Target: C_GCAxxG_C_C family protein, from Bacteria

Target sequence: MLKSRAQTAVDYYAKSGYNCSQAVAVTYADLLGLDPMVCFKGMETFGSGMGARLGTCGAISGAVFLAGFVTSTGHMDDDKKNKSKKESYILAGAITKEFFEKNRTVTCGDLKDSGSDKFRSCLDCIADAAILVEKHLFPGQFEESTYFEDKINKQLS

Starting binder sequence: NLMRDFYNIMEEIVKKLSEEELKELLIFFLAAREQLLEIMRKFYKAYEDDIGKKFSEEYLEESWELDEIYDMIEVAIDLILDELAERLAKRQ

Predicted starting complex, target first:
């Protein structure tokens, strides 16, 4: 089984200057046969809740972007072969629902409202999204992440 | 990139500091984090009811900078705690 890449995604953000969307998408690009440059450029404008904090968290947007490469058939020119939308919506919906259940919102501005119990750092949102990618896109392939457990244990010491 | 440069500097510094200096720095960043959260709350509340100001270049740039500064403080706390935990593990 693979080691969790949640810390790798966080490190792209913290160490390499990626935004949250780029960090999530690039971290798993290789497992989906994607060009990391395309992921990097395409996801850049999803950062900061699509630039204005009013949109969806960039980290979860990156996860949902990657999900399309698991479920979509890619048949651009044949309606009889383009039957993957239901499966794609189910996968994207599962990721989004679990993020919402944990964080009580998917909106960048709401997550960054420091006066509420919904406040989450971009670091934590990236880790949440990365773990959801591992769970939903690659079932049975990753060891369970200890990212949040490790963070809590360090703070209690 | 400011986040990357900060990370690299902090990673080097924490390995050179004494345990007492690390604890003092940790207390500083923990206090700074709490103060920054209050400043951020006031900043975002000031723009809450004015959608036109929320799309101004000034608001967008300031909000991006505040978010990045907060994340840098979180990174600093994590790096200090990692170093302290590593030193404790070596003493068994």
């Amino acid at each position: 089984m693979l080691k969790s890449r949640a810390q790798t995604a966080v490190d792209y953000y913290a160490k390499s200057g990626y935004n949250c969307s780029q960090a999530v998408a690039v971290t798993y690009a290789d497992l989906l046969g994607l060009d990391p440059m395309v992921c990097f450029k395409g996801m850049e404008t999803f950062g900061s809740g699509m630039g204005a904090r009013l949109g969806t968290c960039g980290a979860i947007s990156g996860a949902v972007f990657l999900a399309g490469f698991v479920t979509s058939t890619g048949h651009m020119d044949d309606d009889k072969k383009n039957k993957s939308k239901k499966e794609s919506y189910i996968l994207a919906g599962a990721i989004t629902k679990e993020f919402f259940e944990k964080n009580r919102t998917v909106t960048c501005g709401d997550l960054k409202d420091s006066g509420s119990d919904k406040f989450r750092s971009c670091l934590d949102c990236i880790a949440d999204a990365a773990i959801l990618v591992e769970k939903h896109l690659f079932p049975g392939q990753f060891e369970e992440s200890t990212y949040f457990e490790d963070k809590i244990n360090k703070q209690l010491s | 990139n400011l986040m990357r440069d900060f990370y690299n500097i902090m990673e080097e510094i924490v390995k050179k500091l004494s345990e007492e200096e690390l604890k003092e720095l940790l207390i500083f960043f923990l206090a700074a984090r709490e103060q920054l959260l209050e400043i951020m709350r006031k900043f975002y509340k000031a723009y809450e009811d004015d959608i036109g100001k929320k799309f101004s270049e000034e608001y967008l740039e300031e909000s991006w900078e505040l978010d990045e500064i907060y994340d840098m403080i979180e990174v600093a706390i994590d790096l200090i705690l990692d170093e302290l935990a590593e030193r404790l593990a070596k003493r068994q």

Every structure, contact and change in binding described here was computed, not measured in an experiment.

The first mutant took the starting binder as the parent sequence and carried four replacements: arginine 4 to leucine, methionine 40 to tyrosine, aspartate 71 to tyrosine and valine 75 to tryptophan. In the parent, Arg4 in helix 1 lay against the target's Lys15, and Met40 in helix 2 only grazed Ser114 and Phe119. In helix 4, Asp71 hydrogen-bonded to and packed against Tyr13, while Val75 rested on Leu123. By the model's reckoning, the mutant was a far weaker binder than the parent sequence, which was retained. The model could not place the mutant reliably on the target, so its new contacts cannot be described. The replacements removed charge at positions 4 and 71 and added bulk at 40 and 75, but their separate effects cannot be told apart.

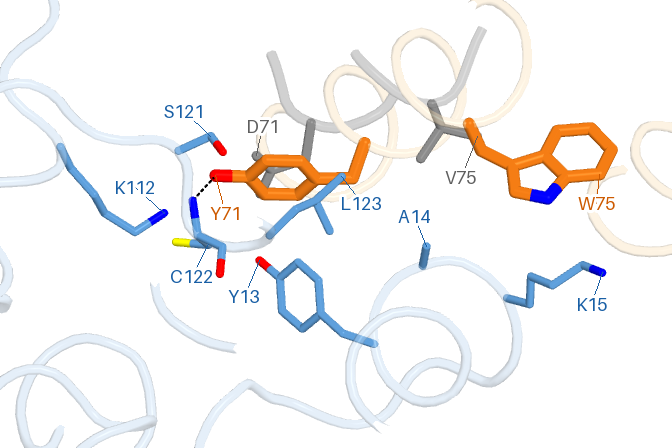
Close-up of aspartate 71 to tyrosine and valine 75 to tryptophan, with the old side chains in gray, the new ones in orange and target residues including Tyr13, Lys112 and Leu123 in blue. Throughout, dashed lines are the polar contacts of just the one model drawn; the text goes by what most predictions agree on, which may be fewer bonds.

The next mutant combined asparagine 1 to aspartate, methionine 3 to valine, leucine 60 to alanine and aspartate 71 to asparagine. Asn1, in the loop before helix 1, had touched the target's Gly17 only lightly. Met3 in helix 1 had packed against Ala14, Leu60 in helix 4 against Ala52, and Asp71 had hydrogen-bonded to Tyr13. For this mutant, predicted target affinity relative to the parent sequence was lower, and the parent was kept. No dependable binding pose emerged. Valine and alanine are smaller than the residues they replaced, so lost hydrophobic contact may have contributed, although the loss of charge at position 71 cannot be separated from it.

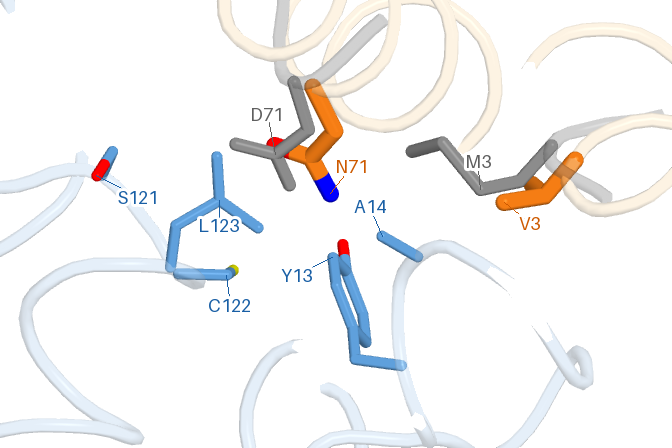
Close-up of aspartate 71 to asparagine and methionine 3 to valine, with the variant laid onto the earlier design's pose, near target residues Tyr13, Ala14 and Leu123.

Another mutant of the same parent carried arginine 4 to glutamate, leucine 37 to methionine, serine 63 to glycine and tyrosine 70 to leucine. Arg4 had lain against the target's Lys15. Leu37 in helix 2 had packed on Ser114 and Phe119, its backbone also hydrogen-bonding to Ser114. In helix 4, Ser63 had skimmed Arg53 and Tyr70 had packed on Phe119 and Ser121. The mutant's computed affinity for the target decreased, and the parent sequence stood. Its placement was again too uncertain to yield contacts. Loss of the aromatic ring at position 70 may have weakened packing near Phe119, but the result belongs to the whole set of replacements.

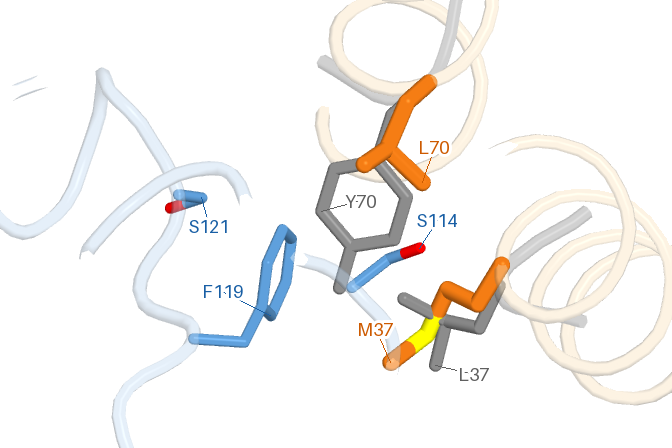
Close-up of leucine 37 to methionine and tyrosine 70 to leucine, with target residues Ser114, Phe119 and Ser121.

Serine 63 to glutamate was then tested alone. Ser63 in helix 4 had made only slight contact with the target's Arg53. By the model's reckoning, the glutamate mutant was a weaker binder than the parent sequence, which remained in place. The model gave no trustworthy pose for it. Glutamate is opposite in charge to Arg53, so simple charge matching would have suggested a gain; the available contacts do not explain the loss.

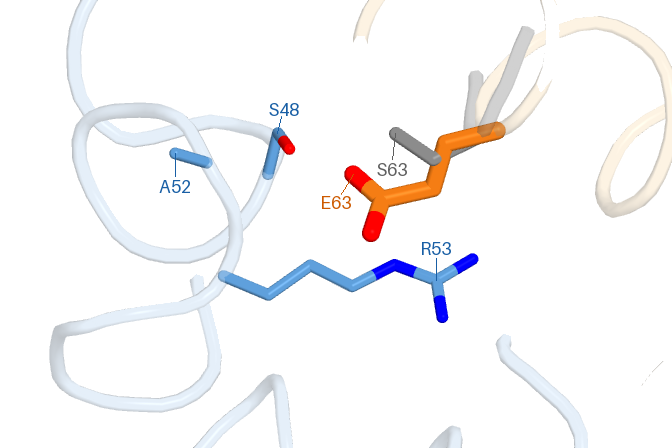
Close-up of serine 63 to glutamate, with target residues Ser48, Ala52 and Arg53.

A further single replacement was aspartate 71 to phenylalanine. Asp71 had hydrogen-bonded to the target's Tyr13 and packed against it. For the phenylalanine mutant, modelled target affinity relative to the parent sequence was lower, and the parent was not changed. The new side chain's contacts could not be assigned with confidence. Phenylalanine has neither a charge nor a hydrogen-bonding group on its side chain, so it probably could not replace the polar link to Tyr13.

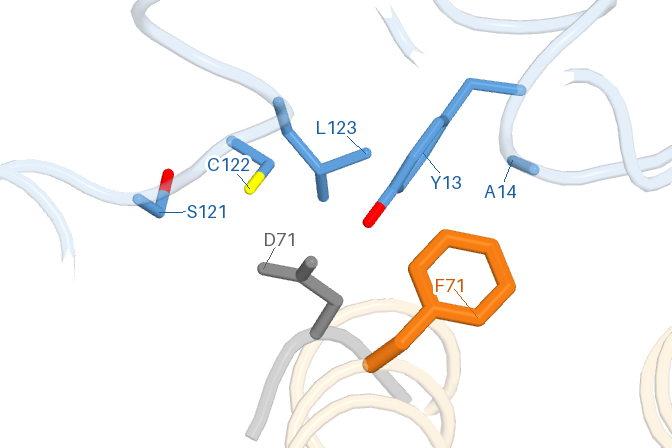
Close-up of aspartate 71 to phenylalanine, with target residues Tyr13, Ala14, Ser121, Cys122 and Leu123.

The same position was next changed from aspartate 71 to glutamate, again alone and starting from the same contacts with Tyr13. The glutamate mutant's predicted affinity for the target increased greatly, and it became the parent sequence. Glu71 formed a salt bridge with the target's Lys112, its side chain hydrogen-bonded to the backbone of Cys122 and Leu123, and it packed on Tyr13, Ser121 and Cys122. Elsewhere, Asn1 gained a hydrogen bond to the backbone of Gly17 and Asp78 a salt bridge with Lys151, whereas Phe55 lost its packing on Ala52 and Trp64 its hydrogen bond to Ser48. The likely reason for the gain is that glutamate kept the negative charge of aspartate on a longer side chain, suiting the positively charged Lys112.

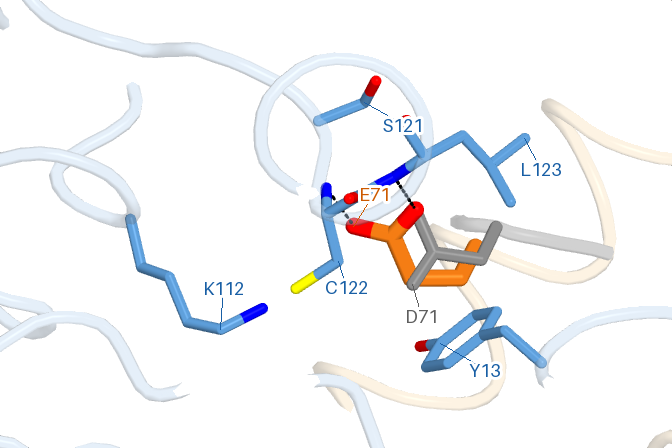
Close-up of aspartate 71 to glutamate, with target residues Tyr13, Lys112, Ser121, Cys122 and Leu123.

With Glu71 in the parent, the following mutant combined tyrosine 7 to glutamate, phenylalanine 55 to tyrosine, glutamate 74 to lysine and aspartate 78 to glutamate. Tyr7 in helix 1 had packed on the target's Ala14 and Lys15, and Phe55 in helix 3 on Leu54. In helix 4, Glu74 had packed on Ser121 and Asp78 had formed a salt bridge with Lys151. By the model's reckoning, the mutant was a far weaker binder than the parent sequence, which was kept. Its pose could not be trusted. Loss of the aromatic ring at position 7 may have removed useful packing on Ala14 and Lys15, but the replacements were not tested separately here.

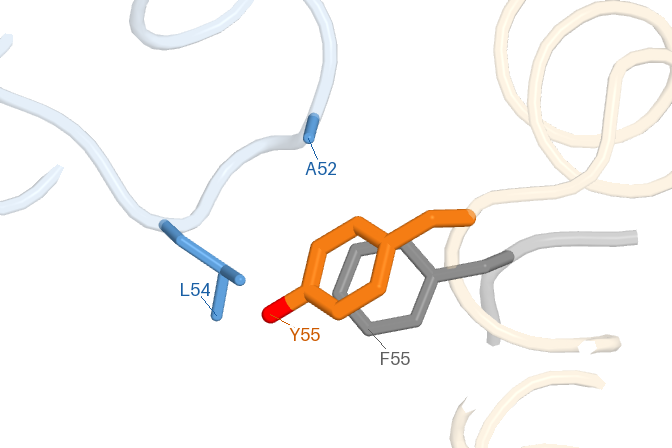
Close-up of phenylalanine 55 to tyrosine, with target residues Ala52 and Leu54.

Leucine 37 to phenylalanine was examined alone. Leu37 in helix 2 had packed on the target's Ser114 and Phe119, with a hydrogen bond from its backbone to Ser114. For the phenylalanine mutant, predicted target affinity relative to the parent sequence was similar, and the parent was left as it was. Phe37 kept the same packing and the same backbone hydrogen bond. Both side chains are hydrophobic, which probably explains why the exchange made little difference.

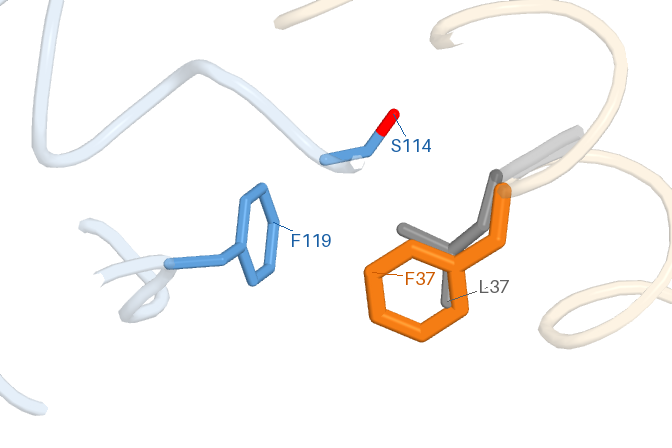
Close-up of leucine 37 to phenylalanine, with target residues Ser114 and Phe119.

The next mutant joined leucine 37 to lysine, tyrosine 44 to arginine, serine 63 to glutamine and glutamate 65 to arginine. Leu37 had made the contacts just described. Tyr44 in helix 2 had hydrogen-bonded to and packed on the target's Arg53, while Ser63 and Glu65 in helix 4 had no steady contact with the target. The mutant's computed affinity for the target increased, and its sequence became the parent. Lys37 preserved the packing and backbone hydrogen bond of leucine. Arg44 packed on Asp113 despite lying close to the like-charged Arg53, Gln63 hydrogen-bonded to and packed on Arg53, and Arg65 still had no steady contact. Met40 also came to pack on Phe119, and Phe55 on Ala52. The new polar contact from Gln63 may have helped, but no single replacement can be credited.

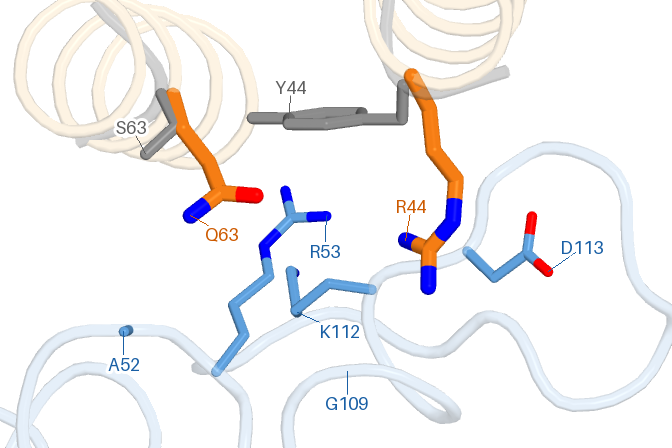
Close-up of tyrosine 44 to arginine and serine 63 to glutamine, with target residues Ala52, Arg53, Gly109, Lys112 and Asp113.

From this parent, one mutant carried arginine 41 to glutamine, arginine 44 to aspartate, glutamate 71 to tryptophan and valine 75 to methionine. Arg41 in helix 2 had packed on the target's Gly115 and hydrogen-bonded through its backbone to Ser114. Arg44 had packed on Asp113, Glu71 had held its salt bridge with Lys112 and its hydrogen bonds to the backbone of Cys122 and Leu123, and Val75 had packed on Leu123. For this mutant, modelled target affinity relative to the parent sequence was much lower, and the parent was retained. No reliable pose was obtained. Tryptophan cannot supply the negative charge that had paired with Lys112, a plausible part of the loss, though the other replacements may have contributed.

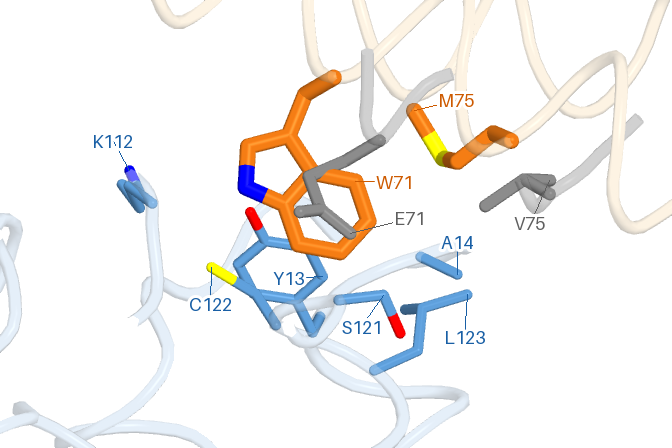
Close-up of glutamate 71 to tryptophan and valine 75 to methionine, with target residues including Tyr13, Lys112, Cys122 and Leu123.

Arginine 4 to tyrosine followed as a single replacement. Arg4 in helix 1 had packed on the target's Lys15. By the model's reckoning, the tyrosine mutant was a far weaker binder than the parent sequence, which stayed in use. Tyr4 still packed on Lys15, so the contacts do not account for the size of the drop.

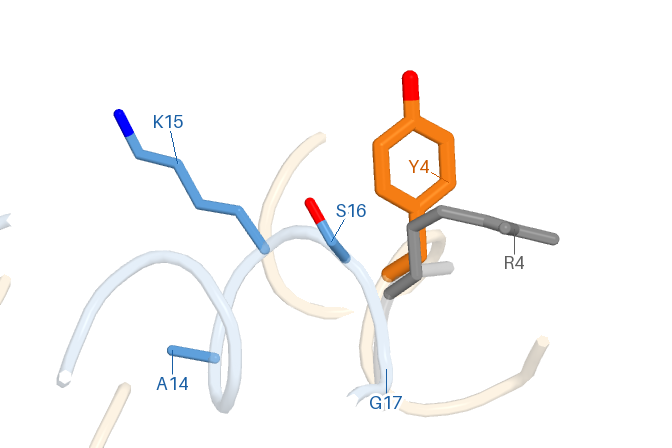
Close-up of arginine 4 to tyrosine, with target residues Ala14, Lys15, Ser16 and Gly17.

A mutant with phenylalanine 29 to tyrosine, arginine 41 to histidine, arginine 44 to glutamine and glutamate 48 to alanine came next. Phe29 in helix 2 and Glu48 in the loop after it had no steady contact with the target. Arg41 had its backbone hydrogen bond to Ser114 and its packing on Gly115, and Arg44 had packed on Asp113. The mutant's predicted affinity for the target was maintained, and the parent sequence was not replaced. His41 kept the contacts of arginine, and Gln44 hydrogen-bonded to the backbone of Lys112; Tyr29 and Ala48 remained without steady contacts. Asn1 gained packing on Gly17, while Ala85 lost its packing on Lys154. The new hydrogen bond from Gln44 may have offset the lost contact with Asp113.

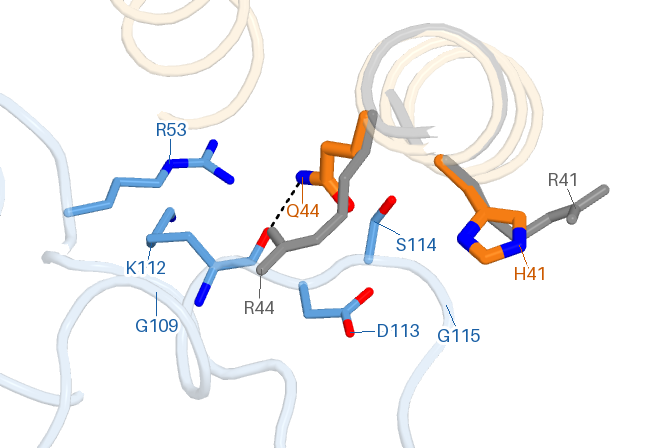
Close-up of arginine 44 to glutamine and arginine 41 to histidine, with target residues Arg53, Gly109, Lys112, Asp113, Ser114 and Gly115.

Leucine 81 to methionine was tested by itself. Leu81, toward the end of helix 4, had packed on the target's Lys154 and Gln155. For the methionine mutant, computed target affinity relative to the parent sequence was lower, and the parent was kept. Met81 still packed on Gln155 but no longer on Lys154. That lost packing may explain the decline, even though both side chains are hydrophobic.

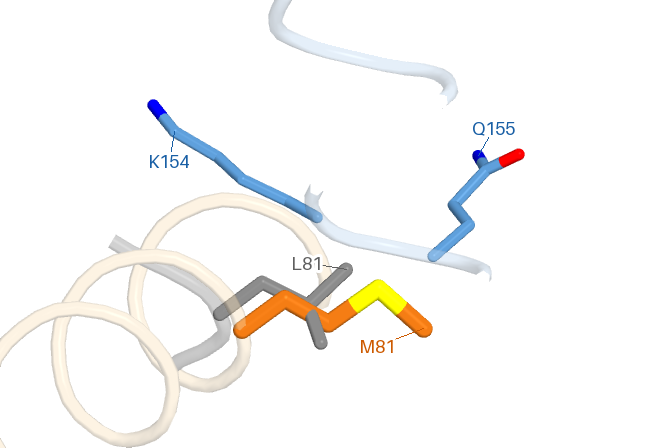
Close-up of leucine 81 to methionine, with target residues Lys154 and Gln155.

Tyrosine 7 to arginine was another single replacement. Tyr7 in helix 1 had packed on the target's Ala14 and Lys15. The arginine mutant's predicted affinity for the target decreased sharply, and the parent sequence was unchanged. The model did not settle on a credible pose. Arginine lacks the aromatic ring of tyrosine and would bring a positive charge near Lys15, either of which may have been unfavorable.

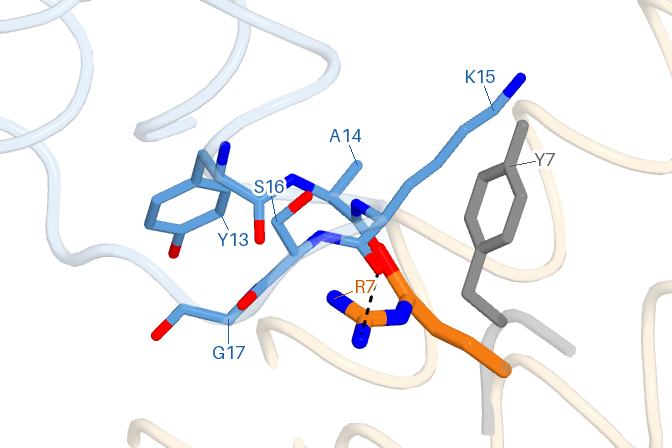
Close-up of tyrosine 7 to arginine, with target residues Tyr13, Ala14, Lys15, Ser16 and Gly17.

Alanine 85 to tryptophan altered the far end of helix 4, where Ala85 had packed on the target's Lys154. By the model's reckoning, the tryptophan mutant was a stronger binder than the parent sequence and took its place. Trp85 packed on Asn153, Lys154 and Ser157. Its much larger side chain probably covered more of this surface than alanine could.

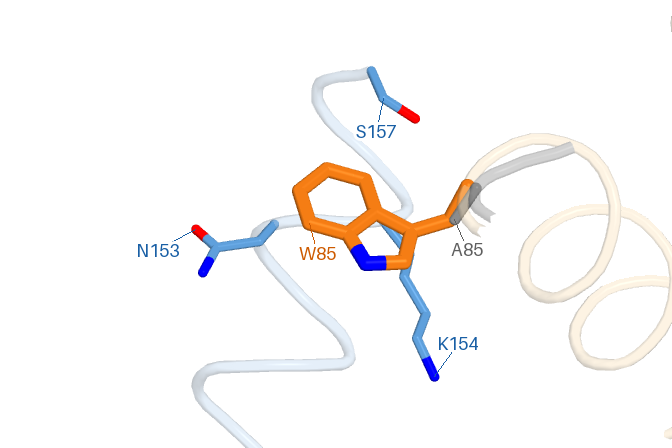
Close-up of alanine 85 to tryptophan, with target residues Asn153, Lys154 and Ser157.

With Trp85 in the parent, aspartate 82 was replaced by glutamate. Asp82 in helix 4 had formed a salt bridge with the target's Lys154. For the glutamate mutant, modelled target affinity relative to the parent sequence was lower, and the parent was retained. Glu82 made only marginal contact with Lys154, and the salt bridge was gone. The charge was the same, so the longer side chain was probably the poorer fit here.

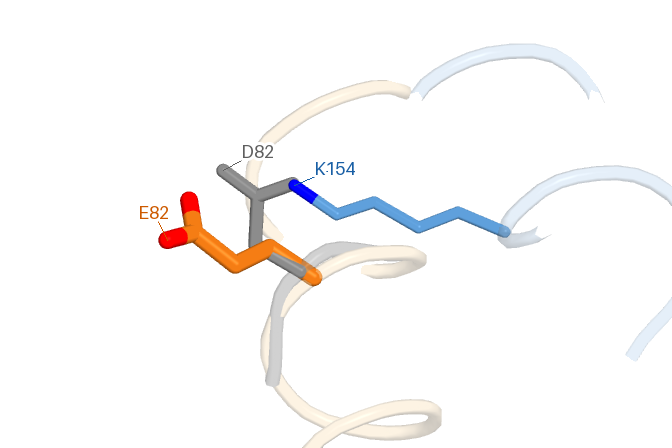
Close-up of aspartate 82 to glutamate, with target residue Lys154.

The best design overall was therefore the alanine 85 to tryptophan mutant, which also carried Lys37, Arg44, Gln63, Arg65 and Glu71. It was predicted to bind far more strongly than the starting binder, with a confidently modelled interface.

Best binder sequence: NLMRDFYNIMEEIVKKLSEEELKELLIFFLAAREQLKEIMRKFRKAYEDDIGKKFSEEYLEEQWRLDEIYEMIEVAIDLILDELWERLAKRQ

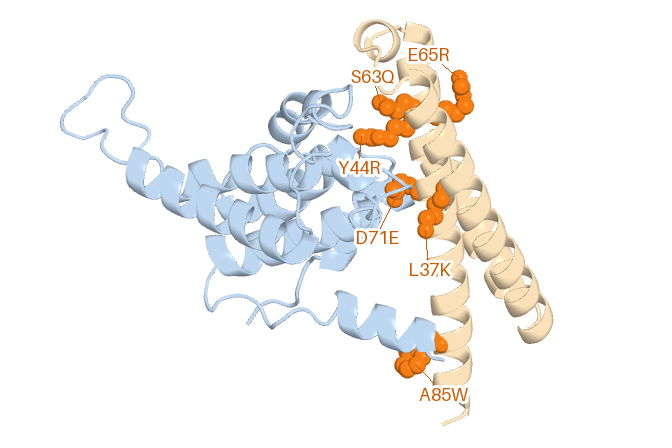
The whole complex of the best design, with the target in pale blue, the binder in pale orange and the side chains that differ from the start shown as orange spheres.

Taken together, the predictions favored a binder that met this target with a mixture of charged, polar and hydrophobic side chains, most of them along helix 4. Position 71 gave the clearest lesson. It favored glutamate, which could reach Lys112 and the backbone of Cys122 and Leu123; phenylalanine was worse when tested alone, and tyrosine, asparagine and tryptophan appeared only in weaker combinations. Position 82 favored aspartate over glutamate for pairing with Lys154, so the better length of an acidic side chain depended on its place.

At the end of helix 4, a large aromatic residue at position 85 and leucine at position 81 were favored against the segment around Lys154. In helix 1, tyrosine at position 7 suited Ala14 and Lys15, and charged replacements there were best avoided. Arginine was preferred to tyrosine at position 4, for reasons the contacts did not reveal.

Position 37 tolerated leucine or phenylalanine, and lysine was accepted within an improved combination. Glutamine at position 63 and arginine at position 44 arrived in that same combination, so their individual value remains unsettled; glutamate at 63 was unfavorable alone, and glutamine at 44 appeared in a mutant that held its affinity. Met3, Phe55, Leu60, Tyr70 and Val75 supplied hydrophobic or aromatic packing in the best design. Their replacements occurred only in weaker combinations, which makes keeping them the cautious choice rather than a proven need.